Student: The target is an HMA domain-containing protein from Pseudomonadota, perhaps one domain of it. Target sequence: MIFFIIGALPNAIAWAQESTTTVIQVDGLSCPFCTYGLEKQLKKVVGVGSVSIDMKEGKATITMQQSVDDSVLRQAVEKAGFTARNISHR
The binder is a 67-residue minibinder. Starting design: SKEERIELAEKYAEKFVEKLRKEGFSEEKIKRFAAEFVKQFLDYDFEDEDDAEDFLNYAIRQAKKLQ

Here is the predicted structure of the unmutated complex.
């Protein structure tokens, strides 16, 4: 008699399609409202959801709905007139 | 035209100031933010009035973060 332990996971795989968070360290965030163009350019990138600009920390925090190359993000930042120093994915 | 851009900037600056007062900002902060608002409004090349409205909403969000 062969004993097999059937480990059934009856709970369906709880699919949580989570957006990932990407933080871009940005030079030139020195005026309160000049960063409007940065938000616009980042939001135009396919796969970018929300954008939050923190001038005190010198960073743009974005949610990613799909994978986007760092070079595309850098180009968006540069097109807005700023410089991306680091891109960190969380 | 330049005159049209200035008139538009004044229109939106009044909206911006009114909103910050309703949110309880001090008059000192309102004065500083309004000056910066007008400066950046005139420097930006808006596509249309909807774009200018988006800038207004962005500026209010950023002012609240910097409060």
């Amino acid at each position: 008699m062969i004993f097999f332990i059937i480990g059934a996971l009856p709970n369906a795989i709880a699919w949580a399609q989570e957006s990932t968070t990407t933080v871009i360290q940005v030079d030139g965030l020195s005026c309160p409202f000049c960063t409007y163009g940065l938000e616009k350019q980042l939001k135009k990138v396919v796969g970018v959801g929300s954008v939050s600009i923190d001038m005190k920390e010198g960073k743009a925090t974005i949610t990613m709905q799909q994978s986007v190359d760092d070079s595309v993000l850098r180009q968006a930042v540069e097109k807005a007139g700023f410089t991306a120093r680091n891109i960190s994915h969380r | 035209s330049k005159e049209e851009r200035i008139e538009l900037a004044e229109k939106y600056a009044e909206k911006f100031v009114e909103k910050l007062r309703k949110e309880g900002f001090s008059e000192e902060k309102i004065k500083r933010f309004a000056a910066e608002f007008v400066k950046q409004f005139l420097d930006y090349d808006f596509e249309d009035e909807d774009d200018a409205e988006d800038f207004l909403n962005y500026a209010i969000r950023q002012a609240k973060k910097l409060q």
How does it sit?

Tutor: Its three helices gather around a helix on the target, with the target's F33 as the hub. The binder's F16, F33, E36, F37, Q40, F55, A59, Q62 and A63 all pack there. Alongside, the binder's D51 forms hydrogen bonds with the target's Y36 and a salt bridge with its K40, while the binder's Y58 packs on T35, Y36, E39 and I53 and hydrogen-bonds to T35. At the far end of helix 3, K65 hydrogen-bonds to S52 and I53, and L66 packs on P32 and K56. These structures and rankings are computed, read from a structure prediction model's view of the interface, and no experiment has confirmed any of them.

Student: Take F to Y at position 33, in helix 2, with F to M at position 55, in helix 3. How does that design do?

Tutor: It ranks far lower than the starting design, which remains the best design so far. The old F33 packs on the target's F33, and F55 packs on both F33 and Y36. The model settles on no trustworthy arrangement for the new pair, so their contacts can't be read. Perhaps the greasy, aromatic target surface tolerates neither an added hydroxyl nor a lost ring, but the edits aren't separated.

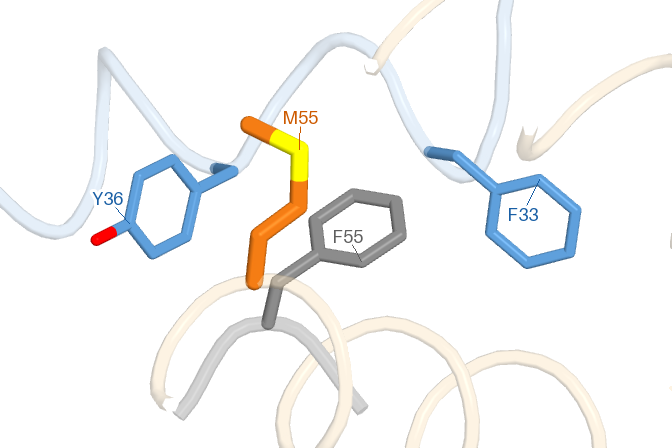
F to M at position 55, near the target's F33 and Y36; the old side chain is gray, the new one orange and the target's residues blue. These views use one predicted model apiece and draw its polar contacts as dashes; the text follows the consensus of the predictions, so the two can differ.

Student: What about F to Y at position 55 with K to L at position 65, both in helix 3?

Tutor: That design is predicted to be neutral, and it isn't carried forward. Y55 still packs on the target's F33 and Y36, as F55 does. L65 has no steady contact, whereas K65 hydrogen-bonds to S52 and to the backbone of I53. Those bonds may add little, unless the other edit offsets their loss.

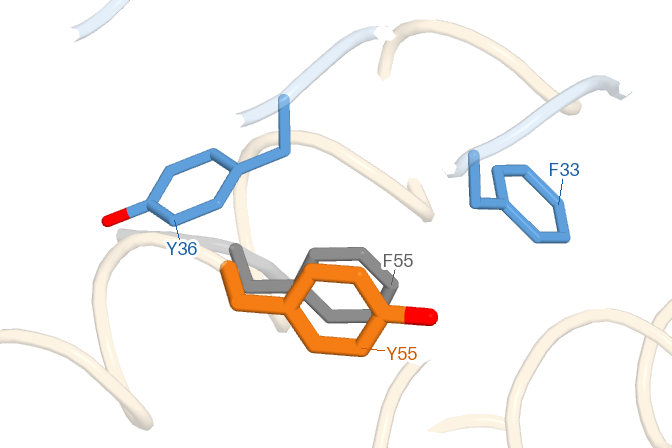
F to Y at position 55, beside the target's F33 and Y36.

Student: Next, D to E at position 51 and Y to R at position 58, again in helix 3?

Tutor: Together they are predicted to be strongly deleterious, so the best design so far stands. D51 holds Y36 and K40, and Y58 packs along T35, Y36, E39 and I53. With both changed, no reliable pose emerges. A likely factor is the swap of an aromatic ring for a charged chain at position 58, though the longer acid at 51 could share the blame.

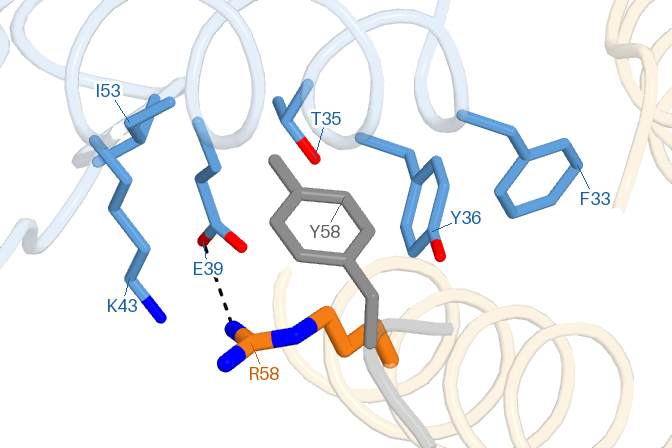
Y to R at position 58, with the target's F33, T35, Y36, E39, K43 and I53.

Student: And D to E at position 54, paired with F to Y at position 55?

Tutor: This one ranks lower and is set aside. E54 keeps the packing on the target's Y36 and even gains a salt bridge with K40, and Y55 holds the same contacts as F55. Elsewhere, the binder's Y58 loses its hydrogen bond to the backbone of T35 and its packing on E39. The same edit at 55 is neutral in its earlier pairing, so suspicion leans toward the longer acid at 54, without proof.

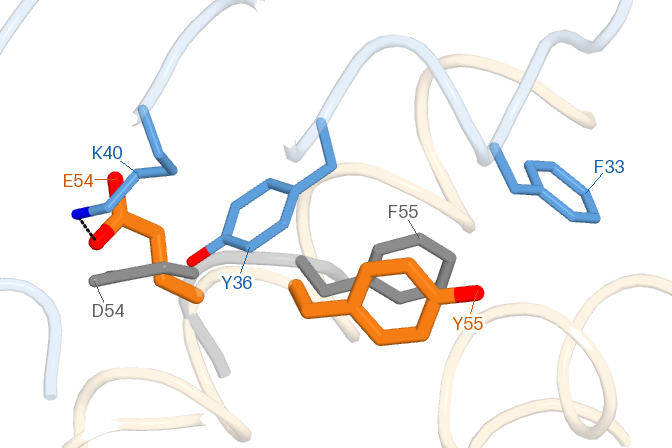
D to E at position 54 and F to Y at position 55, near the target's F33, Y36 and K40.

Student: Suppose Y becomes H at position 44, in the loop before helix 3, and D becomes V at position 51?

Tutor: The pair ranks lower, and the best design so far is unchanged. Y44 packs on the target's Y36; H44 only grazes Y36 and F33. V51 merely brushes Y36, giving up the hydrogen bonds and the salt bridge with K40. The binder's D54 picks up a hydrogen bond to Y36 and a salt bridge with K40, yet the ranking still falls. Perhaps a second acid nearby can't fully stand in for D51.

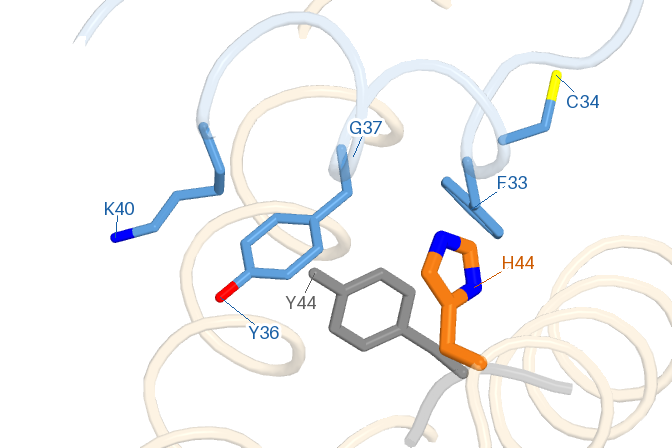
Y to H at position 44, with the target's F33, C34, Y36, G37 and K40.

Student: How about F to V at position 16, in helix 1, and A to K at position 59, in helix 3?

Tutor: Predicted to be strongly deleterious, and not kept. Both original residues pack on the target's F33, and the altered design has no dependable pose. Losing a ring and placing a long, charged chain against an aromatic residue are both plausible causes; the contacts can't apportion them.

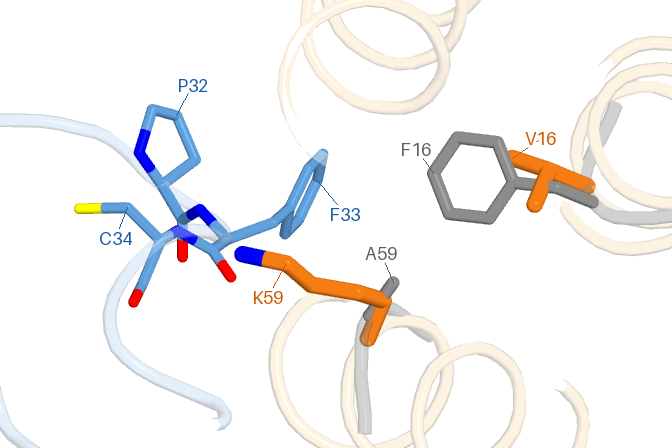
F to V at position 16 and A to K at position 59, laid onto the earlier design's pose, near the target's P32, F33 and C34.

Student: Try three edits: E to W at position 36 in helix 2, then F to W at position 55 and R to S at position 61 in helix 3.

Tutor: That design ranks far lower, leaving the best design so far in place. E36 packs on the target's P32 and F33, F55 on F33 and Y36, and R61 has a salt bridge with E39 despite sitting near the like-charged K43. No credible pose survives the three changes. Two bulky rings may crowd the site, and S61 can't replace the lost charge, but nothing here isolates one culprit.

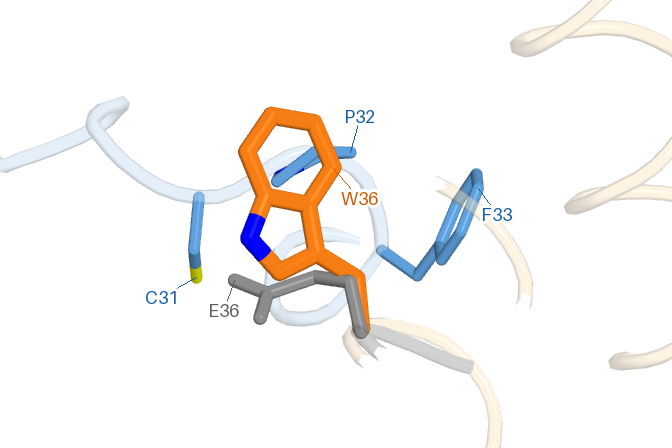
E to W at position 36, laid onto the earlier design's pose, with the target's C31, P32 and F33.

Student: What do F to E at position 37, in helix 2, and L to T at position 66, near the end of helix 3, do?

Tutor: They rank lower as a pair and go no further. E37 still packs on the target's F33, as F37 does, but T66 loses L66's packing on P32 and K56. The binder's K65 also drops its hydrogen bond to S52. A smaller, more polar residue at 66 probably gives the end of the helix less grip, and an acid is a doubtful partner for F33.

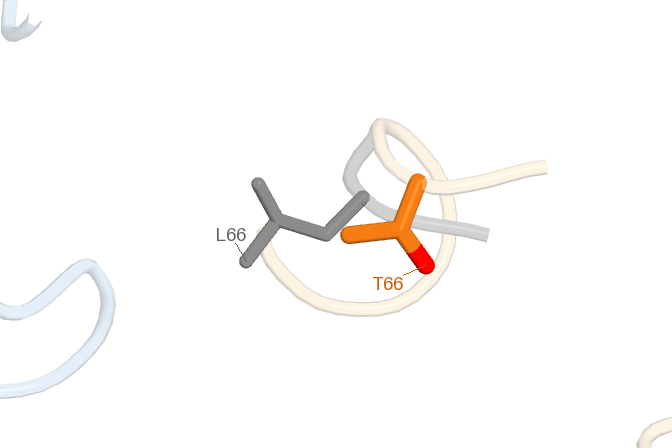
L to T at position 66, with the old binder laid onto the new pose; no target residue is close enough to be drawn.

Student: Now Q to A at position 40, in helix 2, with K to Q at position 65, in helix 3?

Tutor: This design ranks higher and becomes the best design so far, so both edits are carried forward. A40 keeps Q40's packing on the target's F33 and C34. Q65 keeps the hydrogen bond to the backbone of I53 but gives up the one to S52, and L66 no longer packs on P32. The contacts alone don't explain the gain; a small nonpolar residue may simply suit the surroundings of F33 better than a polar one.

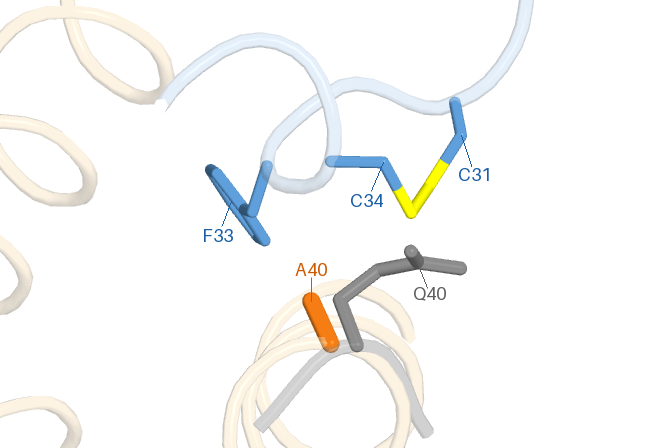
Q to A at position 40, beside the target's C31, F33 and C34.

Student: On that new base, what about F to V at position 55 and A to W at position 63, both in helix 3?

Tutor: The pair ranks far lower, so the base stays. F55 packs on the target's F33 and Y36, and A63 packs on F33. The model can't place the altered binder with confidence. One edit removes a ring and the other puts a very large one where a small residue fits, so lost contact and crowding are both reasonable suspects.

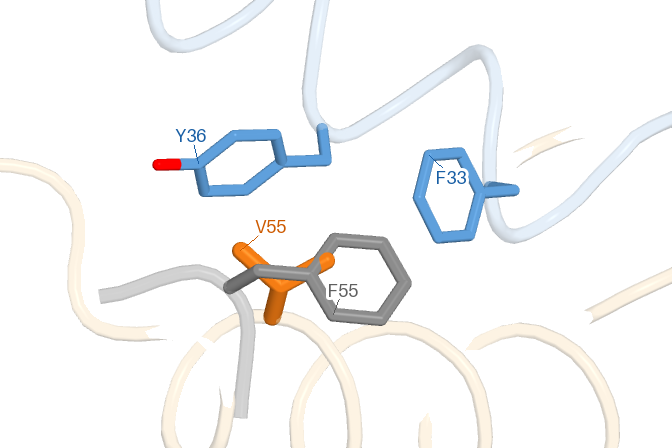
F to V at position 55, near the target's F33 and Y36.

Student: And F to R at position 37, A to I at position 59 and L to N at position 66 together?

Tutor: Strongly deleterious, by prediction, and discarded. F37 and A59 both pack on the target's F33, while L66 makes only light contact with P32 and M55 in this base. The new pose is too uncertain to interpret. A positive charge at 37 and extra bulk at 59 both look awkward against F33, but the three edits are not separated.

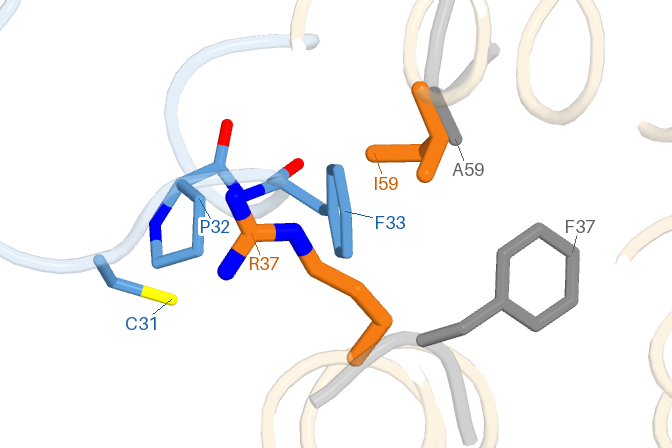
F to R at position 37 and A to I at position 59, laid onto the earlier design's pose, with the target's C31, P32 and F33.

Student: Then D to F at position 51 and Q to N at position 65, in helix 3?

Tutor: That design ranks lower, and neither edit is kept. F51 packs on the target's Y36 but has no hydrogen bond to it and no salt bridge with K40. N65 loses Q65's hydrogen bond to the backbone of I53, perhaps because its side chain is shorter. The binder's D54 again picks up bonds to Y36 and K40, without rescuing the ranking.

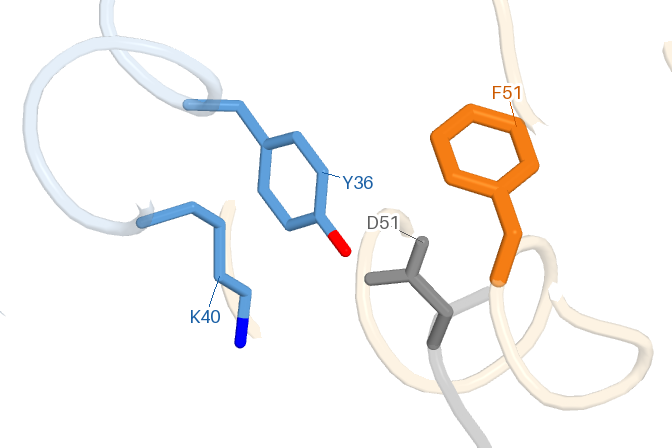
D to F at position 51, with the target's Y36 and K40.

Student: Consider F to L at position 33, Y to F at position 44 and Q to W at position 62.

Tutor: As a trio they rank far lower, and the best design so far holds. L33 scarcely meets the target's F33, which the binder's F33 packs on. F44 does reach more, touching C34, Y36 and G37, and W62 spreads over P32, F33 and M55. Yet the binder's A63 loses its packing on F33, and D51 loses a hydrogen bond to Y36. More contacts at two positions don't make up for what goes wrong; the weakened grip at 33 is one likely reason.

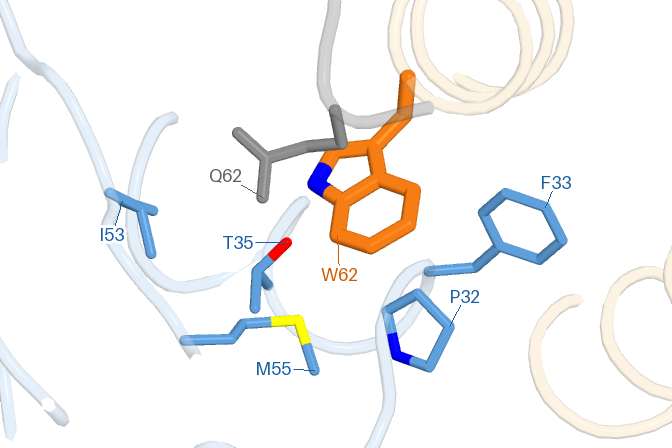
Q to W at position 62, near the target's P32, F33, T35, I53 and M55.

Student: What if F becomes Y at position 16 and D becomes H at position 51?

Tutor: The result ranks far lower and is dropped. F16 packs on the target's F33, and D51 holds Y36 and K40. The altered design has no pose worth reading. Histidine lacks the firm negative charge that pairs with K40, which may matter, but the added hydroxyl at 16 can't be cleared.

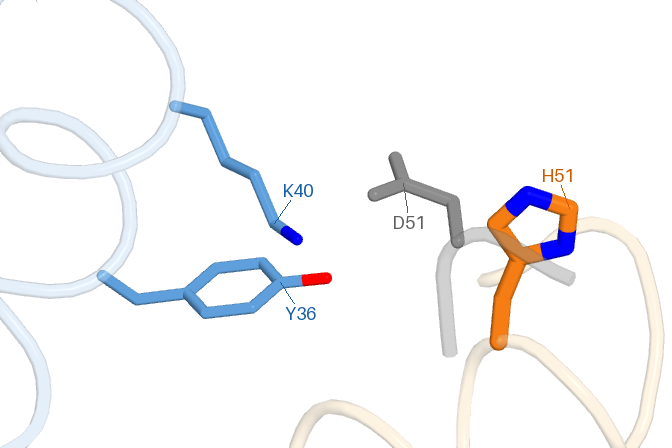
D to H at position 51, with the target's Y36 and K40.

Student: How do R to K at position 5, in helix 1, and Q to M at position 62, in helix 3, fare?

Tutor: They rank higher, and the pair joins the best design so far. Position 5 has no steady target contact before or after. Q62 packs on the target's F33, while M62 also covers P32, I53 and M55, and L66 now packs on P32 and M55. A flexible, greasy side chain plausibly suits this nonpolar patch, though the pairing leaves the credit formally unassigned.

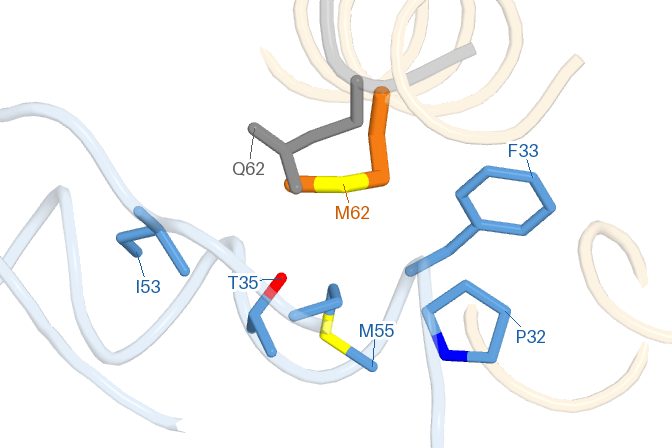
Q to M at position 62, with the target's P32, F33, T35, I53 and M55.

Student: From there, F to M at position 37, N to D at position 57 and Y to F at position 58?

Tutor: This design is predicted to be beneficial, and all three edits are carried forward. M37 keeps the packing on the target's F33, and position 57 touches nothing steadily either way. F58 gives up Y58's hydrogen bond to T35 but still packs on T35, Y36 and E39 and adds F33. The binder's F55 loses its packing on F33. Greasy contact at 58 may be worth more than that one hydrogen bond, but no edit is tested alone.

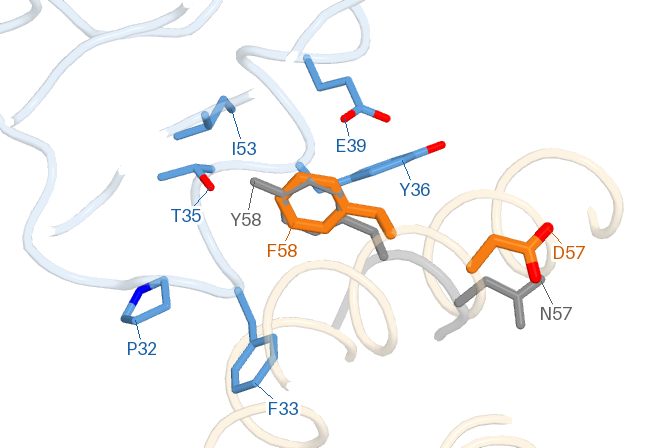
Y to F at position 58 and N to D at position 57, with the target's P32, F33, T35, Y36, E39 and I53.

Student: What about E to R at position 3 and E to A at position 7, in helix 1, with D to A at position 43, in helix 2?

Tutor: Together they are predicted to be neutral, and the best design so far is left alone. None of the three positions has a steady target contact before or after, which fits the flat result, even though the edits alter the binder's charge.

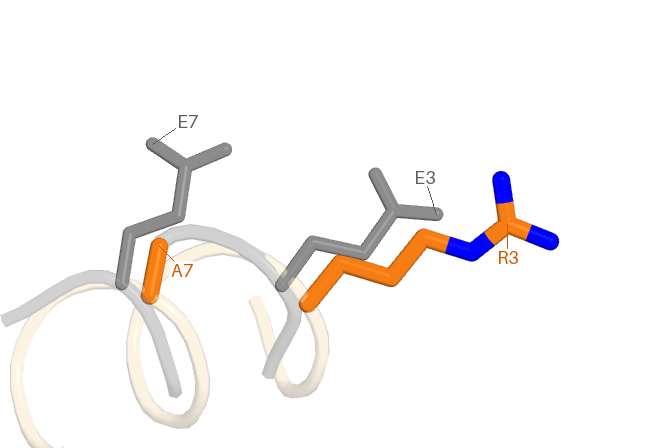
E to R at position 3 and E to A at position 7; no target residue is close enough to be drawn.

Student: And E to D at position 47, in the loop before helix 3, with Q to W at position 65?

Tutor: That pair ranks far lower and is not adopted. E47 has salt bridges with the target's K40 and K44; the shorter D47 keeps only the one with K40. Q65 hydrogen-bonds to the backbone of I53 and M55, whereas W65 packs on D54 and M55 instead. Losing polar bonds at both positions may explain the drop, but not which edit matters more.

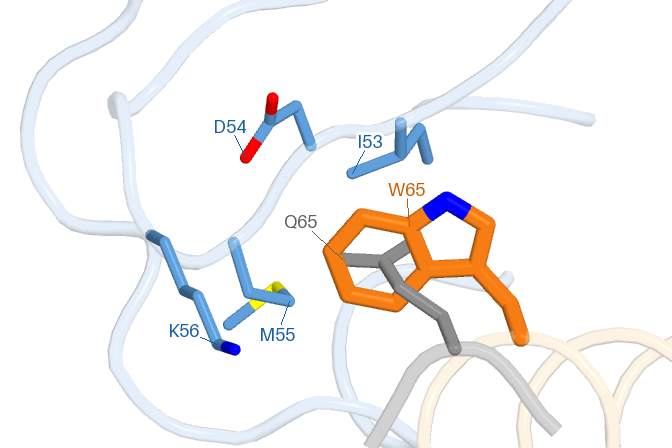
Q to W at position 65, with the target's I53, D54, M55 and K56.

Student: Which design is best overall, and what does this target want from a binder?

Tutor: The best is the one carrying K5, M37, A40, D57, F58, M62 and Q65, which ranks far higher than the start, with a confident predicted interface. Final design: SKEEKIELAEKYAEKFVEKLRKEGFSEEKIKRFAAEMVKAFLDYDFEDEDDAEDFLDFAIRMAKQLQ

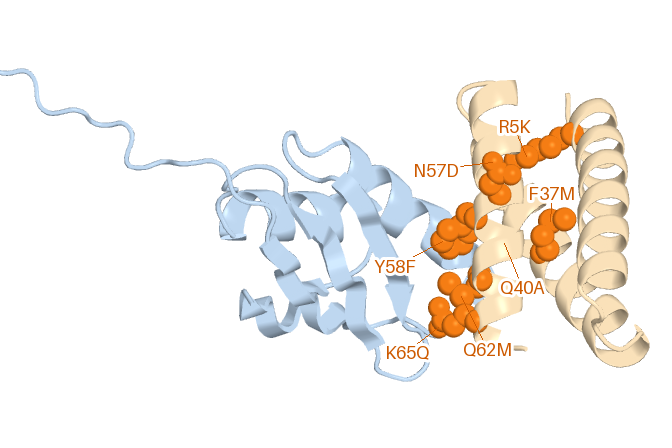
The whole final complex, with the target pale blue, the binder pale orange and the side chains that differ from the start as orange spheres.

Tutor: The predictions favor a greasy cradle around the target's F33. That means phenylalanine at 16 and 33, methionine at 37 and 62, phenylalanine at 58, and small alanines at 40, 59 and 63. At 55, phenylalanine is the safe choice: tyrosine is neutral in one pairing, while methionine, valine and tryptophan appear only in designs that rank far lower.

Beside the cradle, they favor acids facing the lysines: D51 for Y36 and K40, and E47 for K40 and K44. Every design that changes D51 ranks lower, even when D54 takes up some of its bonds. At the end of helix 3, they favor glutamine at 65, for the backbone of I53 and M55, and leucine at 66.

What to avoid, on the same evidence, is charge at 37, 58 or 59, and extra bulk at 59 or 63. Nearly all these edits were tried in company, so treat each as a lean, not a rule.